Nanobody design against the addiction module toxin RelE

Target, RelE from Bacteroidota (possibly one domain of the protein): MVIITKTTIEKYARRHTVAAEPLNTWYATAKAADWGHFPDVRNTFKSADYVGNNRIVFNIKGNDFRLIALVLFSTRTMFILWFGTHAEYDKINKLVGAKNIEYED

Starting nanobody: QVQLVESGGGLVQAGGSLRLSCAASGIIFSEILMAWYRQDPGKQRALVARILIDGETKYDDSVKGRFTISRDNAKNTVHLQMNSLKPEDTAVYYCNAVSYSKPVEYWGQGTQVTVSS

Predicted starting complex, target first:
């Protein structure tokens, strides 16, 4: 997959140093993958969750962190929308909804 | 308004060459990845070649060593040099762009490539 961007992943890793290795592992795995539809994502990441509007939620470092991506399957491209702790995810999901989180450059 | 305009398709004999061009307008060309896709009748579009902002390329295995994707940032164009064409390369070829600033995909109108045996 094309991941927009690696710099965003590196920023999240610096902000959450305990998640750095899991984030880098996730990035390397996702970059090497070729996802044509959501079942392919679940074959790569068993705990991945489709929350609607092309948004997929990934578990990072077990259940400690969440990463939200927007996936354009037809072009094998994804945008990193959001990253945070499980508690932060529960807040933003309740207030905004994970399917409604917009890409911020 | 974003436009992608393809050109250079046509009829060619097997073993021949074509050069496809895609002109992009209404978009910041330095902020997009560009790709060529093909569509066979009744099938989904499949990646042929992709070029990133930094010049990193990816090719479908069936076209490696025969096709070359390139970008001309001065002319806001992407090209697909198609060499050693086979009848199996016959398809509609689409130019595609994805912006790094906005999660929107753009498509050209498609250009027909027909390779006769």
């Amino acid at each position: 997959m094309v991941i927009i961007t690696k710099t965003t992943i590196e920023k999240y890793a610096r902000r959450h140093t305990v998640a750095a290795e899991p984030l880098n592992t996730w990035y390397a795995t996702a970059k090497a993958a070729d996802w044509g539809h959501f079942p392919d994502v679940r074959n790569t990441f068993k705990s991945a969750d489709y929350v609607g509007n092309n948004r997929i939620v990934f578990n990072i470092k077990g259940n400690d962190f969440r990463l939200i991506a927007l996936v354009l399957f037809s072009t094998r491209t994804m945008f990193i929308l959001w990253f945070g702790t499980h508690a932060e995810y529960d807040k933003i999901n309740k207030l905004v909804g994970a399917k409604n989180i917009e890409y911020e450059d | 308004q974003v436009q992608l305009v393809e050109s250079g398709g046509g009829l060619v004999q097997a073993g021949g060459s074509l050069r496809l061009s895609c002109a992009a307008s209404g978009i910041i060309f330095s902020e997009i990845l560009m790709a060529w896709y093909r569509q066979d009748p009744g099938k989904q579009r499949a990646l042929v070649a992709r070029i990133l902002i930094d010049g990193e390329t990816k090719y479908d295995d069936s076209v490696k060593g025969r096709f070359t994707i390139s970008r001309d940032n001065a002319k806001n164009t992407v090209h697909l040099q198609m060499n050693s064409l086979k009848p199996e390369d016959t398809a509609v070829y689409y130019c595609n762009a994805v912006s790094y600033s906005k999660p929107v995909e753009y498509w050209g109108q498609g250009t027909q490539v027909t390779v006769s045996s």

The site spans strand residues Val2, Ile4, Leu70, Leu72, Arg76, Thr77 and Phe79 of the target, loop residues Thr5, Ser74, Thr75, Tyr103 and Asp105, and Lys31 on a helix. Numbering is sequential along each chain rather than by an antibody scheme. All structures here are models, and their implied effects on binding are estimates untested by experiment. Each round modifies the incumbent, the best design so far.

Round 1. Pro103Trp/Val104Arg changes neighbouring CDR3 residues. The binder's Pro103 rests against target Leu70, Phe79 and Tyr103, while Val104 makes no lasting contact. Introduced together, the changes are predicted to impair binding severely. The variant cannot be placed reliably on the target. Losing a compact, rigid proline may disturb the loop, but this pair cannot separate that effect from the added charge.

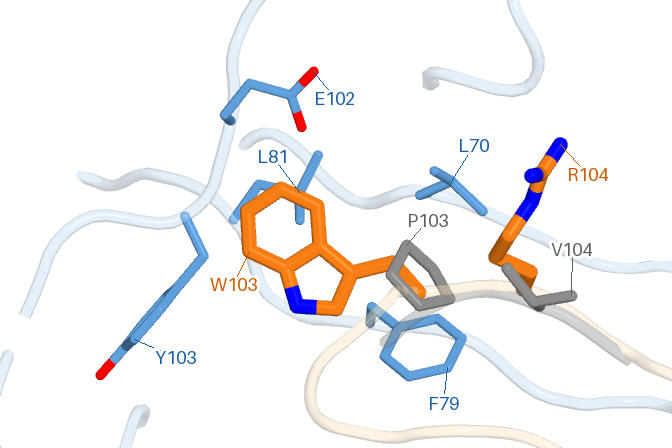
Pro103Trp/Val104Arg near target Leu70, Phe79 and Tyr103, with old side chains gray, new ones orange and target residues blue. These views use one predicted model apiece and draw its polar contacts as dashes; some don't hold up in repeat predictions, and the text doesn't count them.

Round 2. Lys102Met replaces a CDR3 lysine that only grazes target Phe79 and Tyr103. With methionine in place, the binder is expected to bind worse. Its position on the target becomes uncertain, which the lysine's faint contacts do not explain.

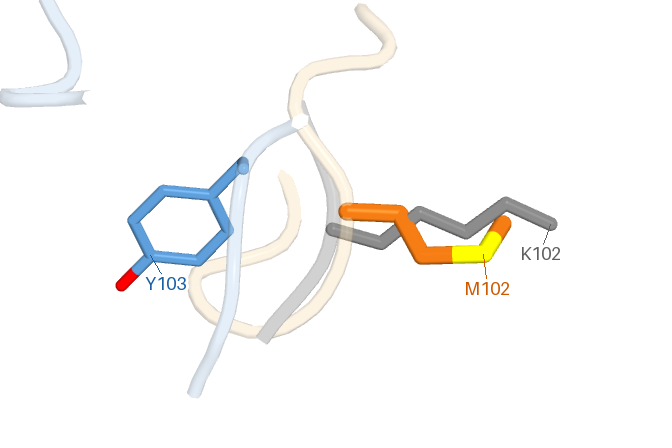
Lys102Met beside target Tyr103.

Round 3. Tyr100Gly/Pro103Val alters the middle of CDR3. The binder's Tyr100 lies against target Ile4 and forms a backbone hydrogen bond with target Tyr103, which Pro103 also contacts, along with Leu70 and Phe79. The pair leaves the predicted hold much looser than the incumbent's. No dependable binding mode emerges. Both changes give the backbone more freedom and glycine removes a packing surface, so the loop may lose its shape.

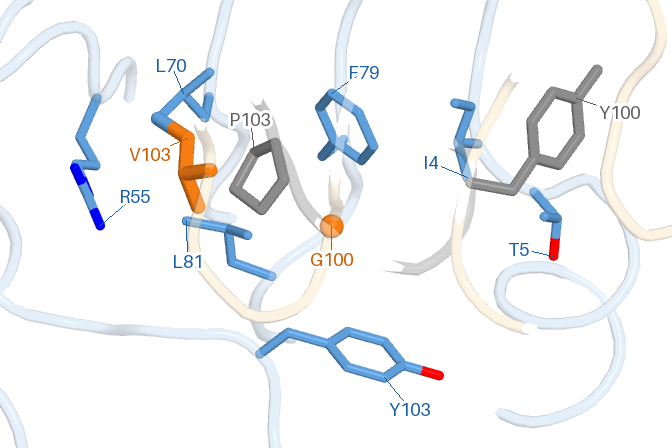
Tyr100Gly/Pro103Val with target Ile4, Leu70, Phe79 and Tyr103.

Round 4. Glu56His/Val98Leu replaces a CDR2 glutamate that forms a salt bridge with target Lys31, and a CDR3 valine that sits against target Thr75 and Phe79. The modelled result is a large loss in affinity. The complex is too uncertain to read contacts from. Histidine gives up the negative charge and leucine may crowd the valine's space; either could be responsible.

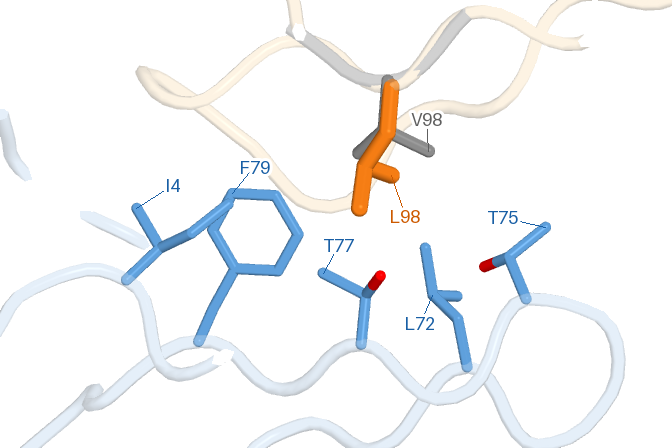
Val98Leu, with the variant overlaid on the earlier design's pose, near target Thr75, Thr77 and Phe79.

Round 5. Pro103Trp is made alone, at the CDR3 contact with target Leu70, Phe79 and Tyr103. The prediction marks it as strongly affinity-reducing. Again no reliable placement is found, so the arginine of round 1 is not needed for a large loss. Tryptophan suits hydrophobic neighbours in principle, but it is far bulkier than proline and does not constrain the backbone in the same way.

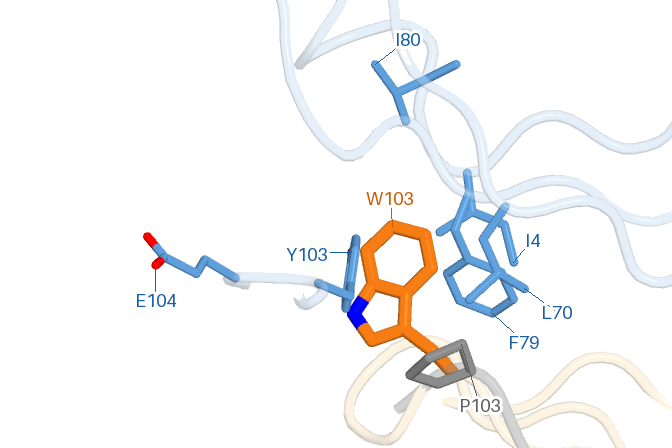
Pro103Trp, overlaid on the earlier design's pose, among target Leu70, Phe79 and Tyr103.

Round 6. Arg50Lys/Ser101Gly changes a CDR2 arginine lying against target Val2 and a CDR3 serine that brushes target Tyr103 and Asp105. Predicted affinity afterwards is greatly reduced. The model settles on no clear arrangement. Lysine keeps the charge but lacks arginine's broad, flat tip, and glycine may loosen CDR3; their effects are not separated.

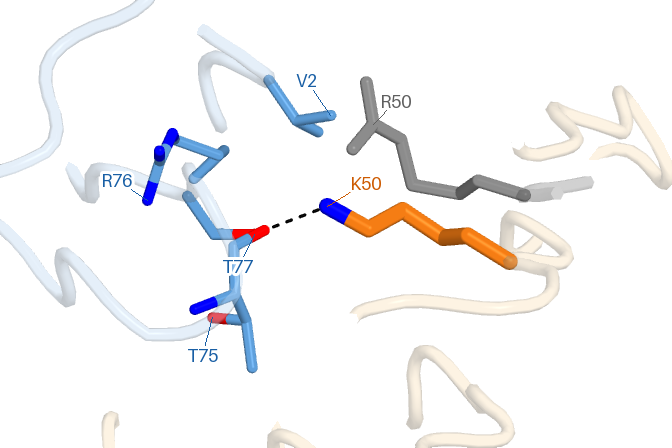
Arg50Lys near target Val2, Thr75, Arg76 and Thr77.

Round 7. Leu33Tyr replaces a CDR1 leucine whose only partner is target Val2. Introduced into this binder, it is predicted to improve binding greatly. Tyr33 keeps the Val2 contact, reaches target Thr77, and hydrogen-bonds to both Thr77 and the backbone of target Thr75. The binder's Glu105 also gains a hydrogen bond to Thr75. Tyrosine probably fits because its ring covers the hydrophobic valine while its hydroxyl reaches polar groups that leucine cannot use. This design becomes the incumbent.

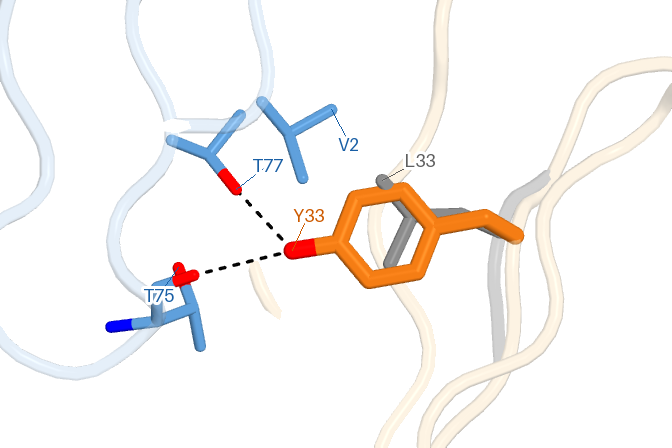
Leu33Tyr with target Val2, Thr75 and Thr77.

Round 8. Ser99Asp/Pro103Trp changes a CDR3 serine in light contact with target Ile4 and Phe79, plus the proline against target Leu70, Phe79 and Tyr103. With both in place, the binder is expected to bind much worse. There is no trustworthy model of the contacts. The tryptophan could account for the loss, as in round 5, so little is learned about aspartate beside this hydrophobic surface.

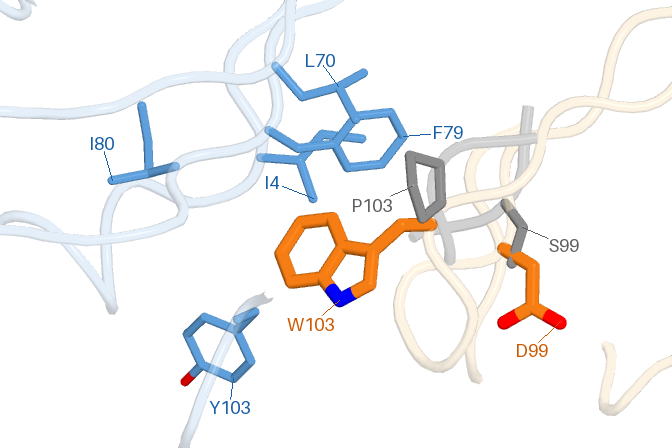
Ser99Asp/Pro103Trp near target Ile4, Leu70, Phe79 and Tyr103.

Round 9. Glu105Asp shortens a CDR3 side chain that lies against target Leu72 and Thr75 and hydrogen-bonds to target Ser74 and Thr75. It leaves the computed hold looser. The binder's Asp105 retains the packing and the Ser74 bond but loses the bond to Thr75. In this setting, the shorter side chain apparently cannot serve both polar partners.

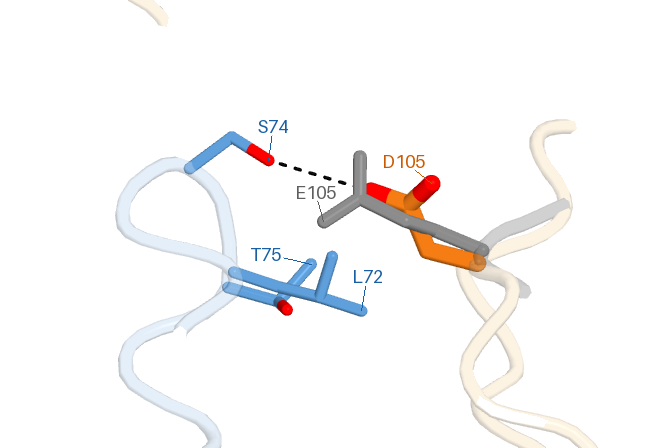
Glu105Asp beside target Leu72, Ser74 and Thr75.

Round 10. Pro103Trp/Glu105Asp combines changes at the proline against target Leu70, Phe79 and Tyr103 and the glutamate bonded to target Ser74 and Thr75. The models point to a large loss in affinity. Trp103 keeps the proline's partners and adds target Leu81 and Glu102, Val98 reaches target Thr77, and the binder's Asp105 lacks the Thr75 bond. Elsewhere, the binder's Tyr33 and Leu52 leave target Val2, and the salt bridge from Glu56 to target Lys31 breaks. The large ring may be accommodated only by shifting the nanobody, at the expense of CDR1 and CDR2.

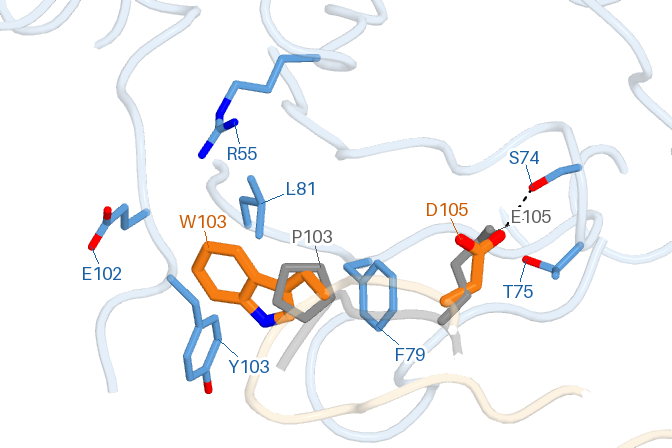
Pro103Trp/Glu105Asp with target Ser74, Thr75, Phe79, Leu81, Glu102 and Tyr103.

Round 11. Pro103Trp is tried alone on the Tyr33 incumbent, where the proline still meets target Leu70, Phe79 and Tyr103. It is computed to be strongly affinity-reducing. The binding mode is unresolved, suggesting that the extra bonds from Tyr33 cannot offset a poor fit in CDR3.

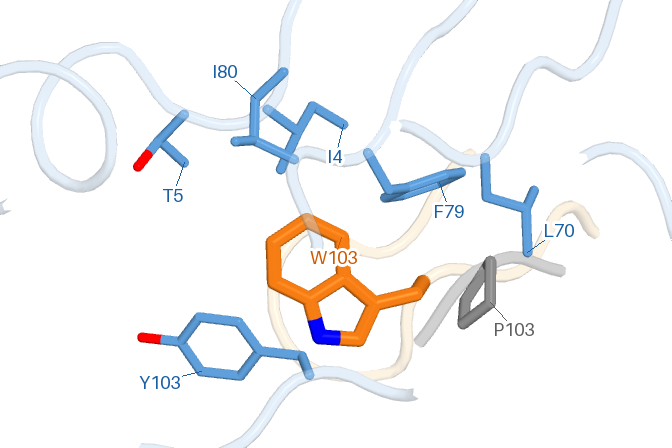
Pro103Trp near target Ile4, Leu70, Phe79 and Tyr103.

Round 12. Val104Arg/Glu105Asp changes a CDR3 valine that grazes target Leu72 and the adjacent glutamate bonded to target Ser74 and Thr75. Modelled affinity is reduced. Arg104 only skims target Leu72 and Phe79, the binder's Asp105 again lacks the Thr75 bond, and Glu56 loses its salt bridge to target Lys31. The result resembles round 9, and the arginine finds no partner that might compensate.

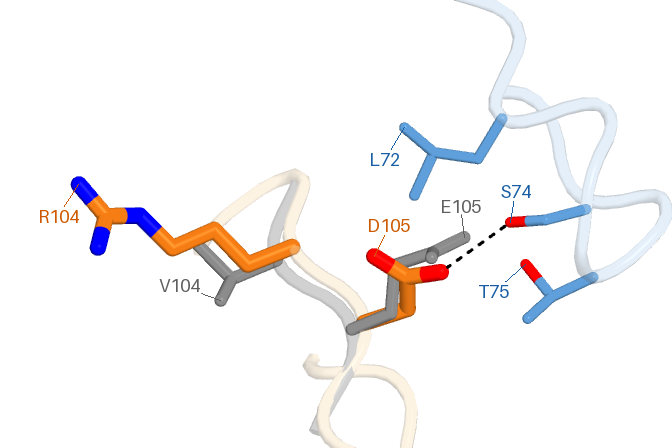
Val104Arg/Glu105Asp near target Leu72, Ser74 and Thr75.

Round 13. Tyr100Leu/Lys102Gly makes further changes in CDR3. The incumbent's Tyr100 lies against target Ile4 and Thr5 and bonds through its backbone to target Tyr103, while Lys102 brushes target Phe79 and Tyr103. Together the changes are predicted to impair binding severely. The variant has no well-defined position. Leucine may cover the surface less well than a ring, or glycine may make the loop too flexible.

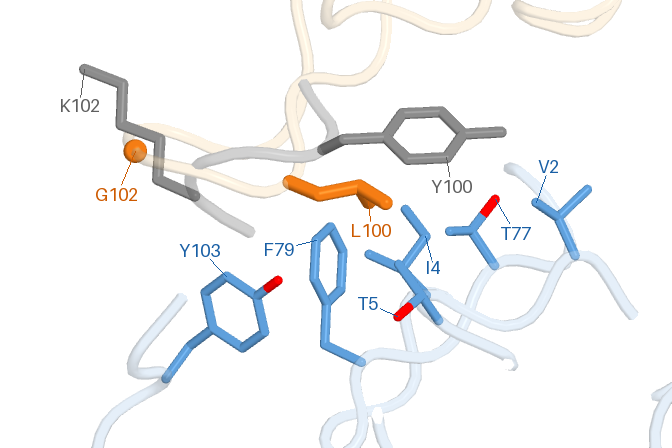
Tyr100Leu/Lys102Gly, overlaid on the earlier design's pose, with target Ile4, Thr5, Phe79 and Tyr103.

Round 14. Lys102Arg/Val104Arg replaces peripheral CDR3 residues, the lysine grazing target Phe79 and Tyr103 and the valine grazing target Leu72. With both arginines, the binder is expected to bind worse. Arg102 only brushes Phe79, Arg104 only brushes Leu72, and the binder's Glu105 stops packing against Leu72. The arginines form no salt bridge and may slightly displace the loop, though the contacts offer only a weak explanation.

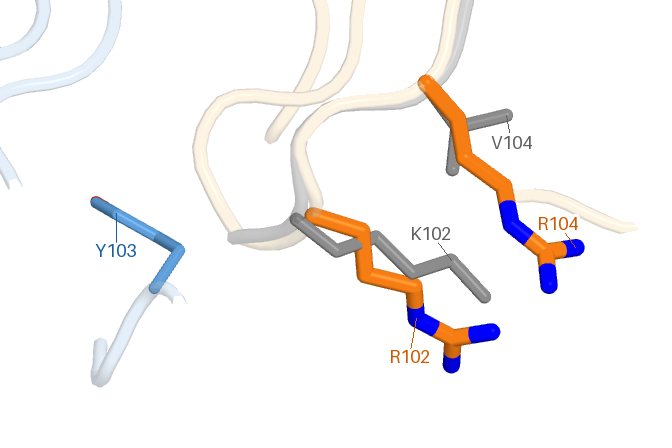
Lys102Arg/Val104Arg near target Tyr103.

Round 15. Asn96Thr/Glu105Asp changes both ends of CDR3. Asn96 makes only slight contact with target Thr75, while Glu105 lies against target Leu72 and Thr75 and bonds to target Ser74 and Thr75. The pair leaves the predicted hold tighter. Thr96 packs against Thr75, and the binder's Asp105 now keeps all the glutamate's contacts, including the Thr75 bond. In the framework, Tyr37 regains a bond to the Thr75 backbone seen in the starting design, and Trp107 reaches Ser74.

Since Glu105Asp alone is unfavorable on the same incumbent, Asn96Thr makes the difference. Its branched side chain may seat the target loop within reach of the shorter acid. Threonine is not tried alone, so whether the aspartate helps is unknown. Both changes join Tyr33 in the new incumbent.

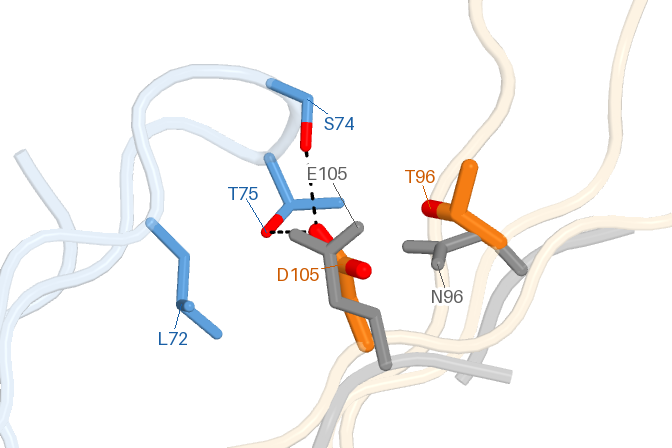
Asn96Thr/Glu105Asp with target Leu72, Ser74 and Thr75.

Round 16. Tyr33Arg/Arg50Lys replaces CDR1 and CDR2 residues that both contact target Val2; the tyrosine also bonds to target Thr77 and the Thr75 backbone. The computed result is a large loss in affinity. No convincing complex emerges. Arginine probably cannot reproduce tyrosine's placement of ring and hydroxyl, but Arg50Lys also features in the loss of round 6 and may contribute.

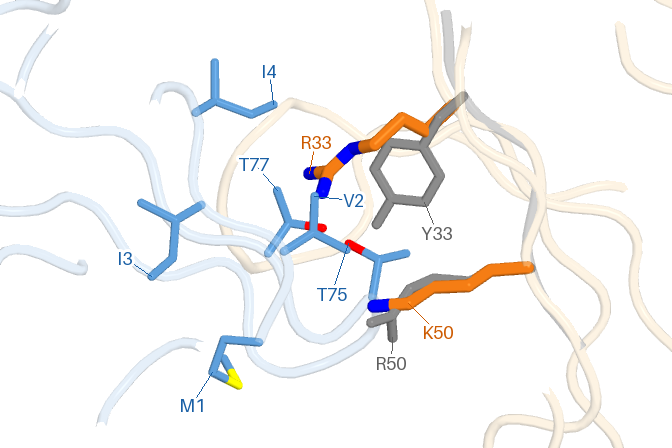
Tyr33Arg/Arg50Lys, overlaid on the earlier design's pose, near target Val2, Thr75 and Thr77.

Round 17. Leu52Lys/Tyr100Phe changes a CDR2 leucine against target Val2 and the CDR3 tyrosine that meets target Ile4, Thr5 and Tyr103. The pair is predicted to be strongly affinity-reducing. Its placement is uncertain. Phenylalanine removes only a hydroxyl, so a charge beside the hydrophobic Val2 is the likelier cause, although neither change is isolated.

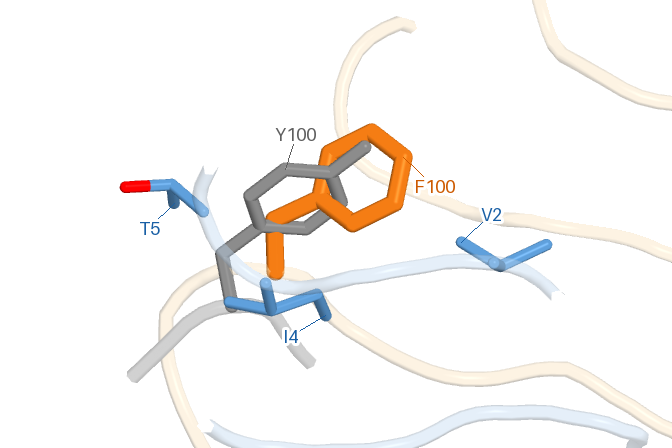
Tyr100Phe with target Val2, Ile4 and Thr5.

Round 18. Tyr100Asp replaces the CDR3 ring lying against target Ile4 and Thr5, at the position whose backbone bonds to target Tyr103. Predicted affinity is reduced. Asp100 keeps the Ile4 contact and the backbone bond but loses Thr5. The bond evidently does not require tyrosine, while a short, charged side chain probably covers this surface less well.

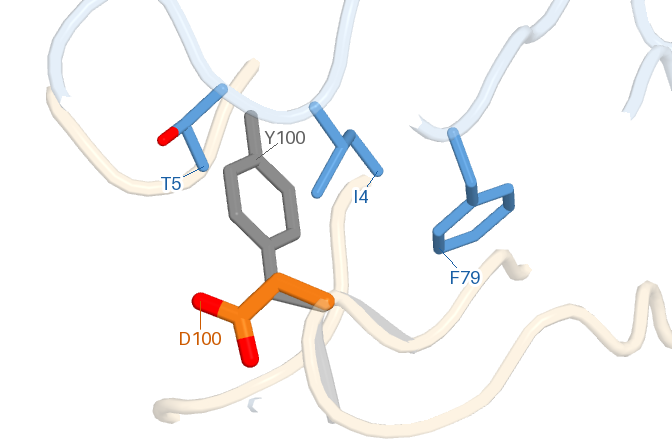
Tyr100Asp near target Ile4, Thr5 and Phe79.

The best design is that of round 15, carrying Leu33Tyr/Asn96Thr/Glu105Asp. It has a confidently modelled interface and is predicted to bind far better than the starting nanobody.

Final sequence: QVQLVESGGGLVQAGGSLRLSCAASGIIFSEIYMAWYRQDPGKQRALVARILIDGETKYDDSVKGRFTISRDNAKNTVHLQMNSLKPEDTAVYYCTAVSYSKPVDYWGQGTQVTVSS

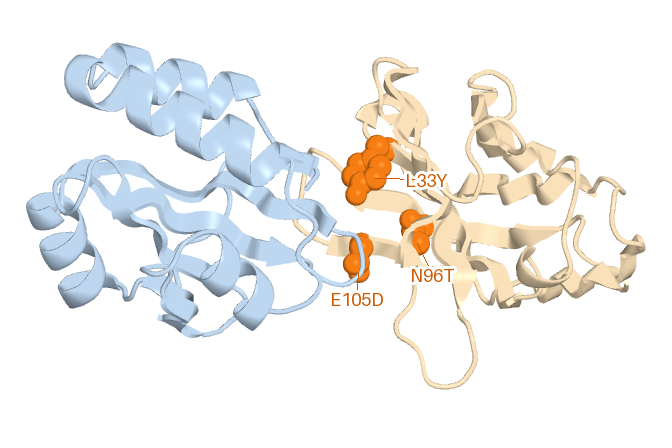
The whole final complex, with the target pale blue, the binder pale orange and side chains that differ from the start as orange spheres.

The predictions favor a binder that surrounds the target's Ser74 and Thr75 loop with close packing and hydrogen bonds. Tyrosine at binder position 33 is the clearest gain, linking target Val2 to Thr75 and Thr77. Threonine at 96 and framework Tyr37 and Trp107 also enclose the loop. An acid at 105 supplies further hydrogen bonds, with aspartate favored only in combination with Thr96.

On the more hydrophobic surface, the predictions favor keeping the binder's compact Pro103 against target Leu70, Phe79 and Tyr103, and Tyr100 over target Ile4 and Thr5. The binder's Val98 against target Phe79, and Arg50 and Leu52 around target Val2, also carry the interface, though they are changed only in pairs. The salt bridge to target Lys31 is not among the final design's contacts.

The models argue most firmly against tryptophan at binder position 103, even when it makes additional contacts. They also disfavor aspartate at 100 and methionine at 102. Glycines in CDR3, arginine at 104 and new positive charges near target Val2 appear only in unfavorable combinations, so those cautions are less certain.